The target is a DUF5615 domain-containing protein from Chloroflexota.

Target sequence: MAAVTTRLYIALYTDADVNGKLASQIRKHGYDAVSAYEVGNAGFDDGQQIEYAIQQERAILTHNAQDFEPLYEKYWNEGREHWGIIISDQMPIGEMLRRLLRLLDSVDSGEMRNGLRHLGEFK

Starting nanobody, numbered sequentially along the chain: QVQLQESGGGLVQPGGSLRLSCAASGFEFKYYIMSWVRQAPGEGREWVSSITLTGIVKYYADSVKGRFTIARDNVKNTLYLLMDSLKSDDTAVYYCARSHLVRGPFESWGQGTQVTVSS

Predicted structure:
């Protein structure tokens, strides 16, 4: 690919409340993903999770809208950039994978930057 | 297709109140940041307020903070703006809009509803 200028595609980080097998399944489809479990962060609180995702230049996927919407507010108020927050309801891993592959194929990293999205929009 | 339909505008005296509504259809309303944006005669569009997916977090422009309240009903797919203590500077067409970021860029817009504050 001639135009790998950094990140046409989103690089994903899955929060500890997300099924730990999801990241490896996404990688089997050719996308960049890691889980909190794979990097030893399962014990991190939500603030530590998003800080790690930012350091790694990854969007964070979580089931926890209740805690991550206020974190989105905090970063917005402080003018701090992040690579995006993706909220998902609980669902079977196969369905999550299907929706995530749709998201990763249709939303580039620039579009996701500093954003707040819900995986449900990718039915 | 995405549809956003504003209503509830009208003529009101300074200090008065209005409640705007925006009915949403053609998309999953609960998955988007929703915003109010206004445009006064001869001016550009001005962001007014935004509300996150679940409604937990609300944002306001400094010019309206403390006077306006944004709310959403994800069952009825409706966005609201309660406007209190209206001033002549609030006269504008008010649009509802959807996005994935606070303050835009906005992906879709309604047709707008006119609010006029005059004595």

All structures and outcomes here are computed predictions, and none is confirmed by experiment.

## Step 1: Tyr31Gln and Arg103Trp

With Tyr31Gln in CDR1 and Arg103Trp in CDR3, the nanobody ranks far worse than the starting design. Before the change, Tyr31 lies against target His118, Gly120 and Glu121, and Arg103 against target Trp76. The variant cannot be placed reliably on the target, so its contacts are unknown. Losing the aromatic ring at 31 may contribute, but the two effects cannot be separated. The starting design remains the parent sequence, on which the next step builds.

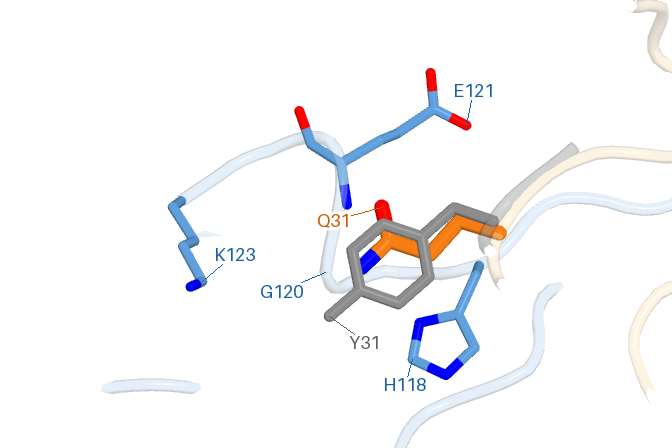
Tyr31Gln is shown with the old side chain in gray, the new one in orange, and target His118, Gly120, Glu121 and Lys123 in blue. Each close-up shows one of several predicted models, with close polar atoms joined by dashes; the text counts only contacts that most of the models share.

## Step 2: Thr54Ser and Val57Ile

Two CDR2 replacements, Thr54Ser and Val57Ile, reduce predicted binding. Thr54 holds target Glu69 through packing and hydrogen bonds, including a backbone bond. Ser54 retains a hydrogen bond but loses the packing and the backbone bond, while Ile57 meets target Glu69 and Glu73 as valine does. Binder Thr52 also leaves target Leu116, and binder Ile56 leaves target Gln66 and Pro70. Threonine's methyl group may help seat the loop, or the larger isoleucine may shift it. Neither is kept.

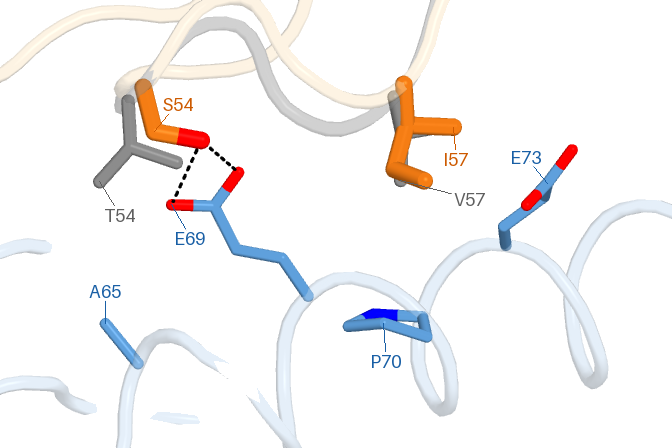
Val57Ile and Thr54Ser appear with target Ala65, Glu69, Pro70 and Glu73.

## Step 3: Thr52Ile and His100Tyr

Thr52Ile in CDR2 with His100Tyr in CDR3 gives a far poorer predicted binder. Ile52 rests against target Glu69, Tyr72 and Leu116, but has no hydroxyl to bond with Glu69. Tyr100 still touches target Arg117 and gains a hydrogen bond to Glu121, yet loses histidine's hydrogen bond to Arg117 and the backbone pairing with target Leu116. Binder Ile33 and Ile56 also lose packing. The new contacts apparently cannot make up for these losses, and both replacements are dropped.

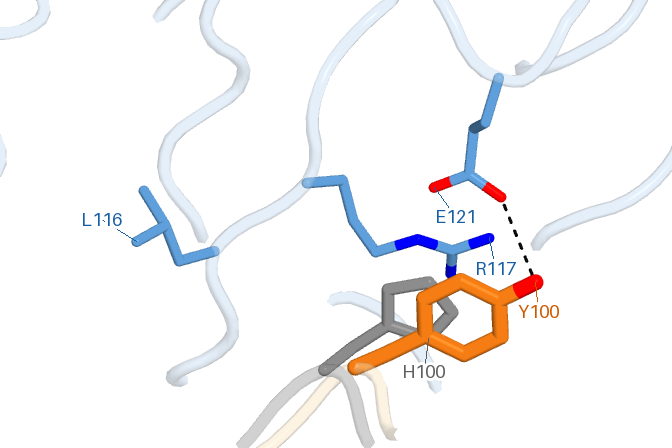
His100Tyr is drawn beside target Leu116, Arg117 and Glu121.

## Step 4: Val57Asn and Arg103Tyr

When Val57Asn is paired with Arg103Tyr, predicted affinity falls sharply. In the parent sequence, Val57 sits against target Glu69 and Glu73, and Arg103 against target Trp76. Polar asparagine may fit the carbon stems of those glutamates less well than valine, but there is no dependable model of the variant complex to check this. The parent sequence stands.

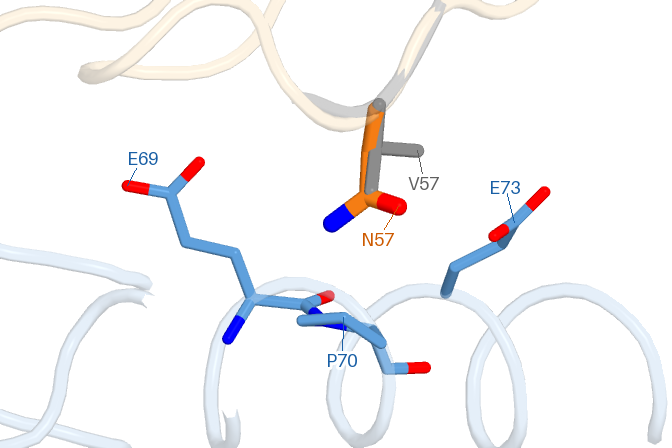
Val57Asn, with the variant laid onto the parent sequence's pose, is shown near target Glu69, Pro70 and Glu73.

## Step 5: Leu53Ser

Leu53Ser, alone in CDR2, ranks far worse and is discarded. Leu53 covers Leu116 and His118 on a target strand, and with serine the binding orientation becomes uncertain. As the only replacement, it accounts for the loss, probably because a short polar side chain cannot supply leucine's hydrophobic contact.

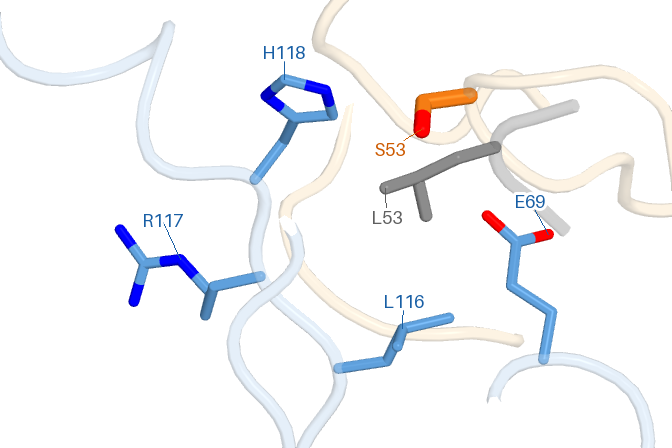
Leu53Ser is shown with target Glu69, Leu116, Arg117 and His118.

## Step 6: Val57Lys and Val102Trp

Combining Val57Lys in CDR2 with Val102Trp in CDR3 greatly reduces predicted binding. Val102 nestles against target Tyr72 and Trp76 and makes a backbone hydrogen bond to Tyr72. Lysine could in principle pair with the target glutamates beside Val57, but no trustworthy arrangement emerges for the variant. Crowding by tryptophan is one possible cause, though it is not tested alone. Neither replacement goes forward.

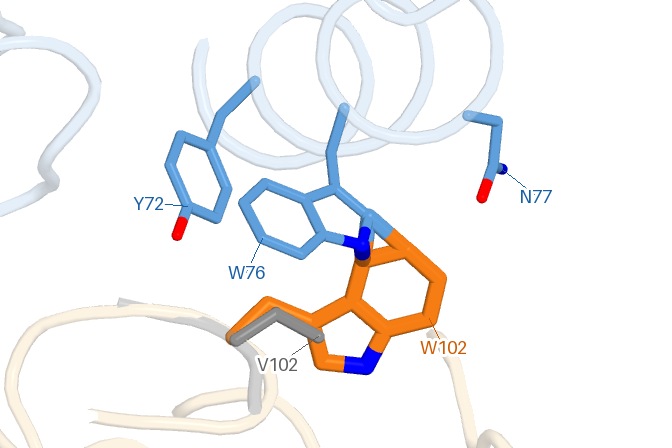
Val102Trp appears beside target Tyr72, Trp76 and Asn77.

## Step 7: Ile33Tyr and Arg103Leu

Ile33Tyr in CDR1 and Arg103Leu in CDR3 make a much poorer predicted binder. Ile33 touches target Tyr72 and Leu116, a space that may be too tight for tyrosine, and the other replacement shortens the side chain facing target Trp76. The modelled complex is too uncertain to show which matters, and the parent sequence is retained.

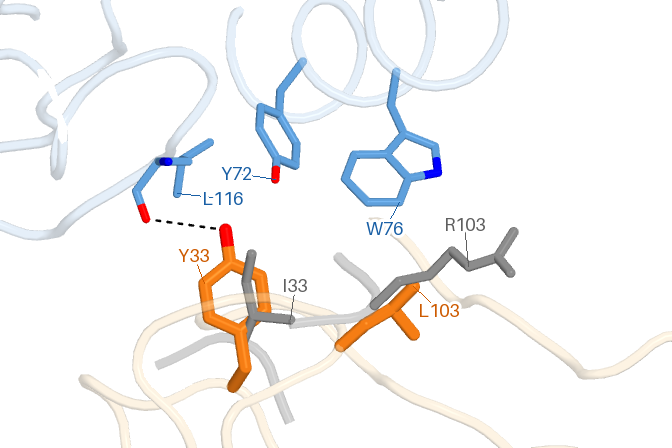
Ile33Tyr and Arg103Leu are drawn with target Tyr72, Trp76 and Leu116.

## Step 8: Leu101Ser

With Leu101Ser in CDR3, predicted affinity rises. Leucine presses on Asn114 and Gly115 in a target loop, whereas serine only grazes them and target Tyr72. Meanwhile, binder Tyr32 and His100 gain packing against target Glu121. A plausible reading is that a hydrophobic side chain is a poor match for this polar loop, and that removing it lets neighbouring residues settle. Ser101 enters the parent sequence.

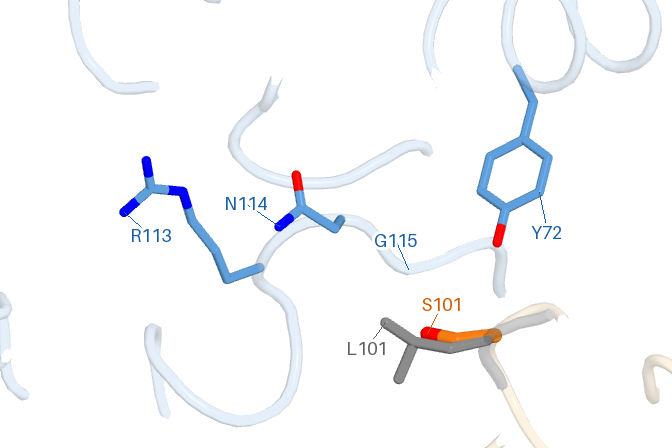
Leu101Ser is shown near target Tyr72, Arg113, Asn114 and Gly115.

## Step 9: Arg103Tyr

Arg103Tyr, now on its own, ranks worse than the new parent sequence. Tyrosine keeps arginine's contact with target Trp76 and adds Asn114, and binder Ser101 gains a hydrogen bond to target Tyr72. Against this, binder His100 loses its packing on target Glu121. The contacts do not clearly explain the decline. Arg103 stays.

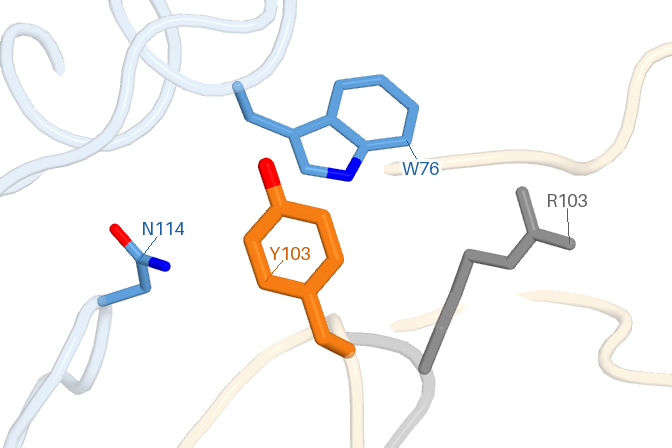
Arg103Tyr appears with target Trp76 and Asn114.

## Step 10: Leu53Phe and Ser101Thr

Leu53Phe together with Ser101Thr lowers predicted affinity. Phenylalanine keeps leucine's partners and also reaches target Glu69, Ile87 and Arg117, while threonine gives up serine's light touch on the target. Binder His100 loses its backbone pairing with target Leu116 and its contact with Glu121, and binder Ile33 parts from target Tyr72. The larger ring may gain its contacts by displacing other parts of the binder, though Thr101 could share responsibility. Both are set aside.

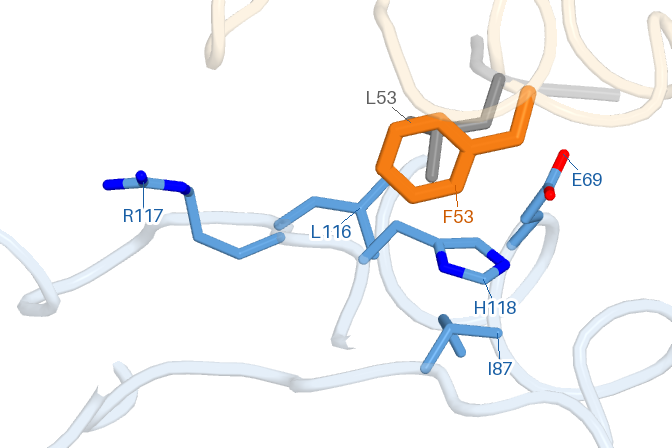
Leu53Phe is drawn among target Glu69, Ile87, Leu116, Arg117 and His118.

## Step 11: Thr52Asn

After the single replacement Thr52Asn, predicted binding is much reduced. Asparagine still touches target Leu116 but loses threonine's hydrogen bond and packing with Glu69. Binder Ile56 comes away from target Gln66 and Pro70, and binder His100 from target Glu121. Polarity alone seems insufficient here, with the exact placement of threonine's hydroxyl likely helping to anchor CDR2. Thr52 is retained.

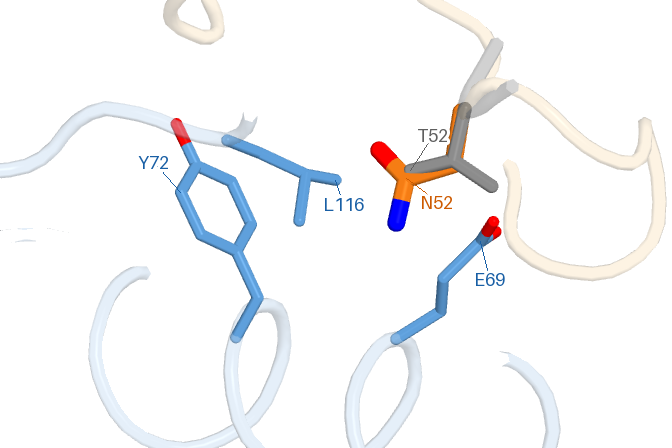
Thr52Asn is shown beside target Glu69, Tyr72 and Leu116.

## Step 12: Tyr59Val and Arg103Pro

Tyr59Val in CDR2 with Arg103Pro in CDR3 gives a far better predicted binder. Val59 keeps tyrosine's contact with target Trp76 but not with Glu73, and Pro103 only brushes the Trp76 that arginine lies against. Binder framework residue Trp47 now meets that tryptophan, while binder Ile33 loses target Tyr72. The smaller side chains may let the framework approach, and proline may stiffen CDR3, but neither replacement can be credited alone. Both join the parent sequence.

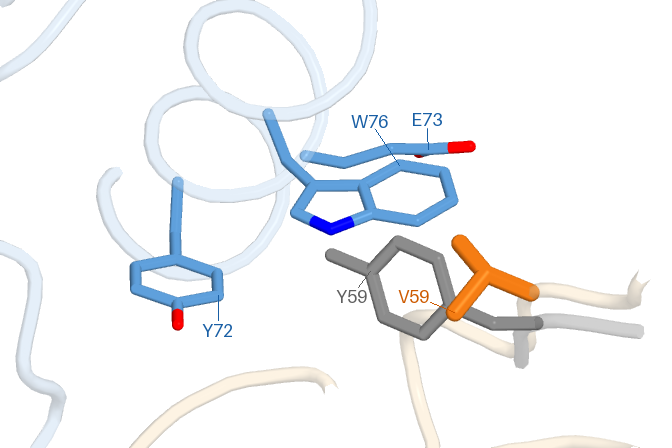
Tyr59Val appears with target Tyr72, Glu73 and Trp76.

## Step 13: Val59Tyr and Ser101Thr

The variant carrying Val59Tyr and Ser101Thr ranks worse. Tyrosine regains target Glu73 alongside Trp76, and threonine, much like serine, only skims target Tyr72 and the loop around Asn114. Binder Tyr32 loses its hydrogen bond to target Glu121. The contacts do not reveal which replacement is costly, and Val59 and Ser101 remain.

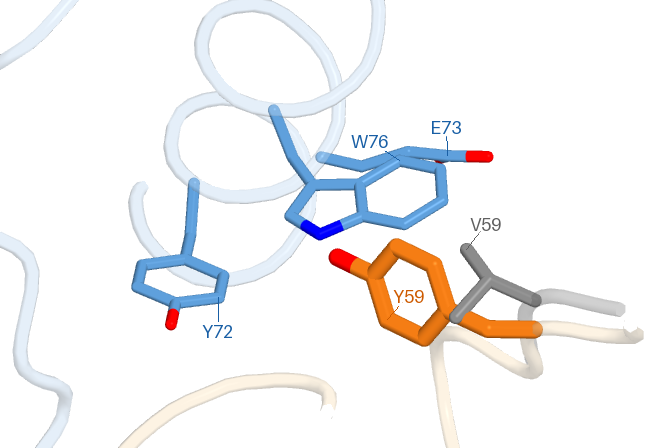
Val59Tyr is drawn against target Tyr72, Glu73 and Trp76.

## Step 14: Ser101Arg

Ser101Arg leaves predicted binding essentially unchanged. In place of serine's glancing contacts, arginine lies against target Asn114 and hydrogen-bonds to the backbone of Arg113, while the bond between binder Tyr32 and target Glu121 is lost. Tolerance of so long a side chain suggests that serine's advantage over leucine has more to do with polarity than size. The parent sequence keeps serine.

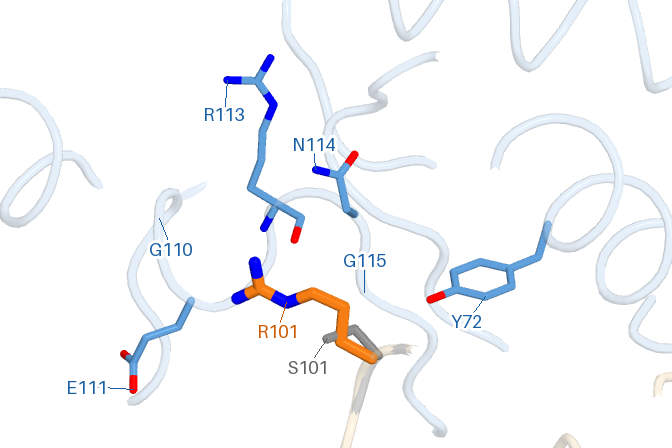
Ser101Arg is shown with target Tyr72, Gly110, Glu111, Arg113, Asn114 and Gly115.

## Step 15: Leu53Tyr

With Leu53Tyr, predicted affinity falls steeply. Tyrosine extends leucine's packing to target Glu69 and Arg117 and hydrogen-bonds to the target backbone at Leu116, Arg117 and His118. Elsewhere, target Glu121 loses its bond from binder Tyr32 and its contact with binder His100, and binder Val59 leaves target Trp76. As with phenylalanine, a bulky ring here seems to gain local contacts at the expense of the overall fit. Leu53 stays.

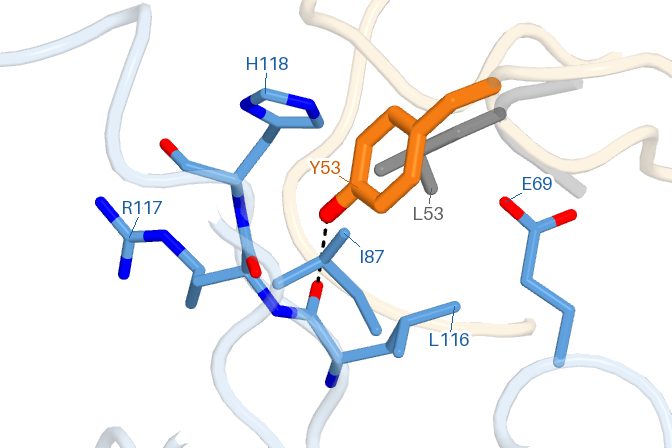
Leu53Tyr appears among target Glu69, Ile87, Leu116, Arg117 and His118.

## Step 16: Val59Phe and Glu107Leu

Val59Phe in CDR2 and Glu107Leu in CDR3 improve predicted binding. Where valine reaches only target Trp76, phenylalanine spans Tyr72, Glu73 and Trp76, although binder His100 loses its packing on target Glu121. Binder position 107 has no stable contact with the target before or after. A ring without tyrosine's hydroxyl may suit this partly aromatic helix face, but an indirect effect of Leu107 cannot be excluded. Both replacements are kept.

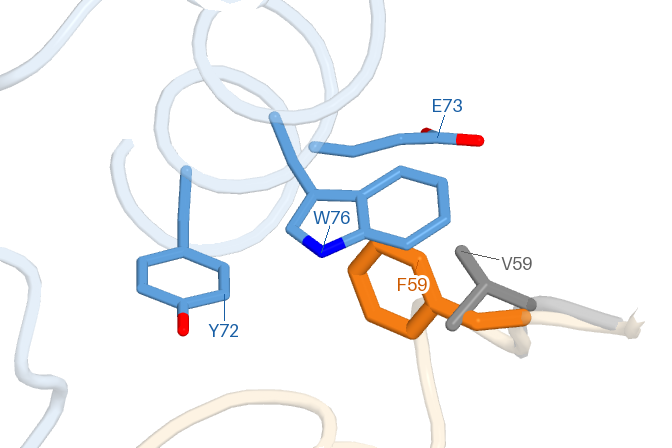
Val59Phe is shown beside target Tyr72, Glu73 and Trp76.

## The best design and what the target favors

The step 16 design is the best overall. It differs from the start by Tyr59Phe, Leu101Ser, Arg103Pro and Glu107Leu, ranks far better, and has a confidently predicted interface.

Final sequence: QVQLQESGGGLVQPGGSLRLSCAASGFEFKYYIMSWVRQAPGEGREWVSSITLTGIVKFYADSVKGRFTIARDNVKNTLYLLMDSLKSDDTAVYYCARSHSVPGPFLSWGQGTQVTVSS

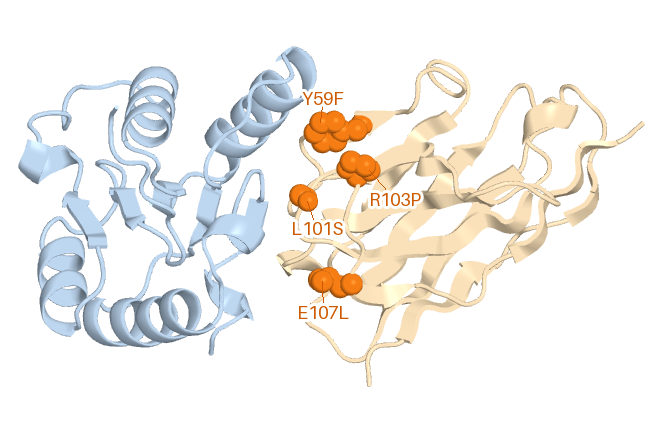
The whole final complex shows the target in pale blue and the binder in pale orange, with side chains that differ from the start as orange spheres.

The predictions favor a binder that engages both the target's helical face from Gln66 to Trp76 and its strand from Leu116 to His118. On the helical side, they favor threonines at binder positions 52 and 54 to bond with target Glu69, with Ile56 and Val57 packing alongside. Binder Phe59 and Val102 give target Tyr72 and Trp76 nonpolar partners, joined at Trp76 by framework Trp47. On the strand, the favored residues are a medium-sized hydrophobic leucine at binder position 53 and histidine at 100, which bonds to target Arg117 and pairs backbones with Leu116. Binder Ile33 also covers target Leu116, and binder Tyr31 and Tyr32 lie against target Glu121.

In CDR3, the predictions favor serine or arginine over leucine at 101. Pro103, Leu107 and the CDR2 residue Phe59 are each supported only as part of a pair. The clearest things to avoid are asparagine at 52, serine or tyrosine at 53, and tyrosine at 103, each of which ranks worse on its own. More broadly, the predictions favor preserving the fit across helix and strand over adding contacts at any one position.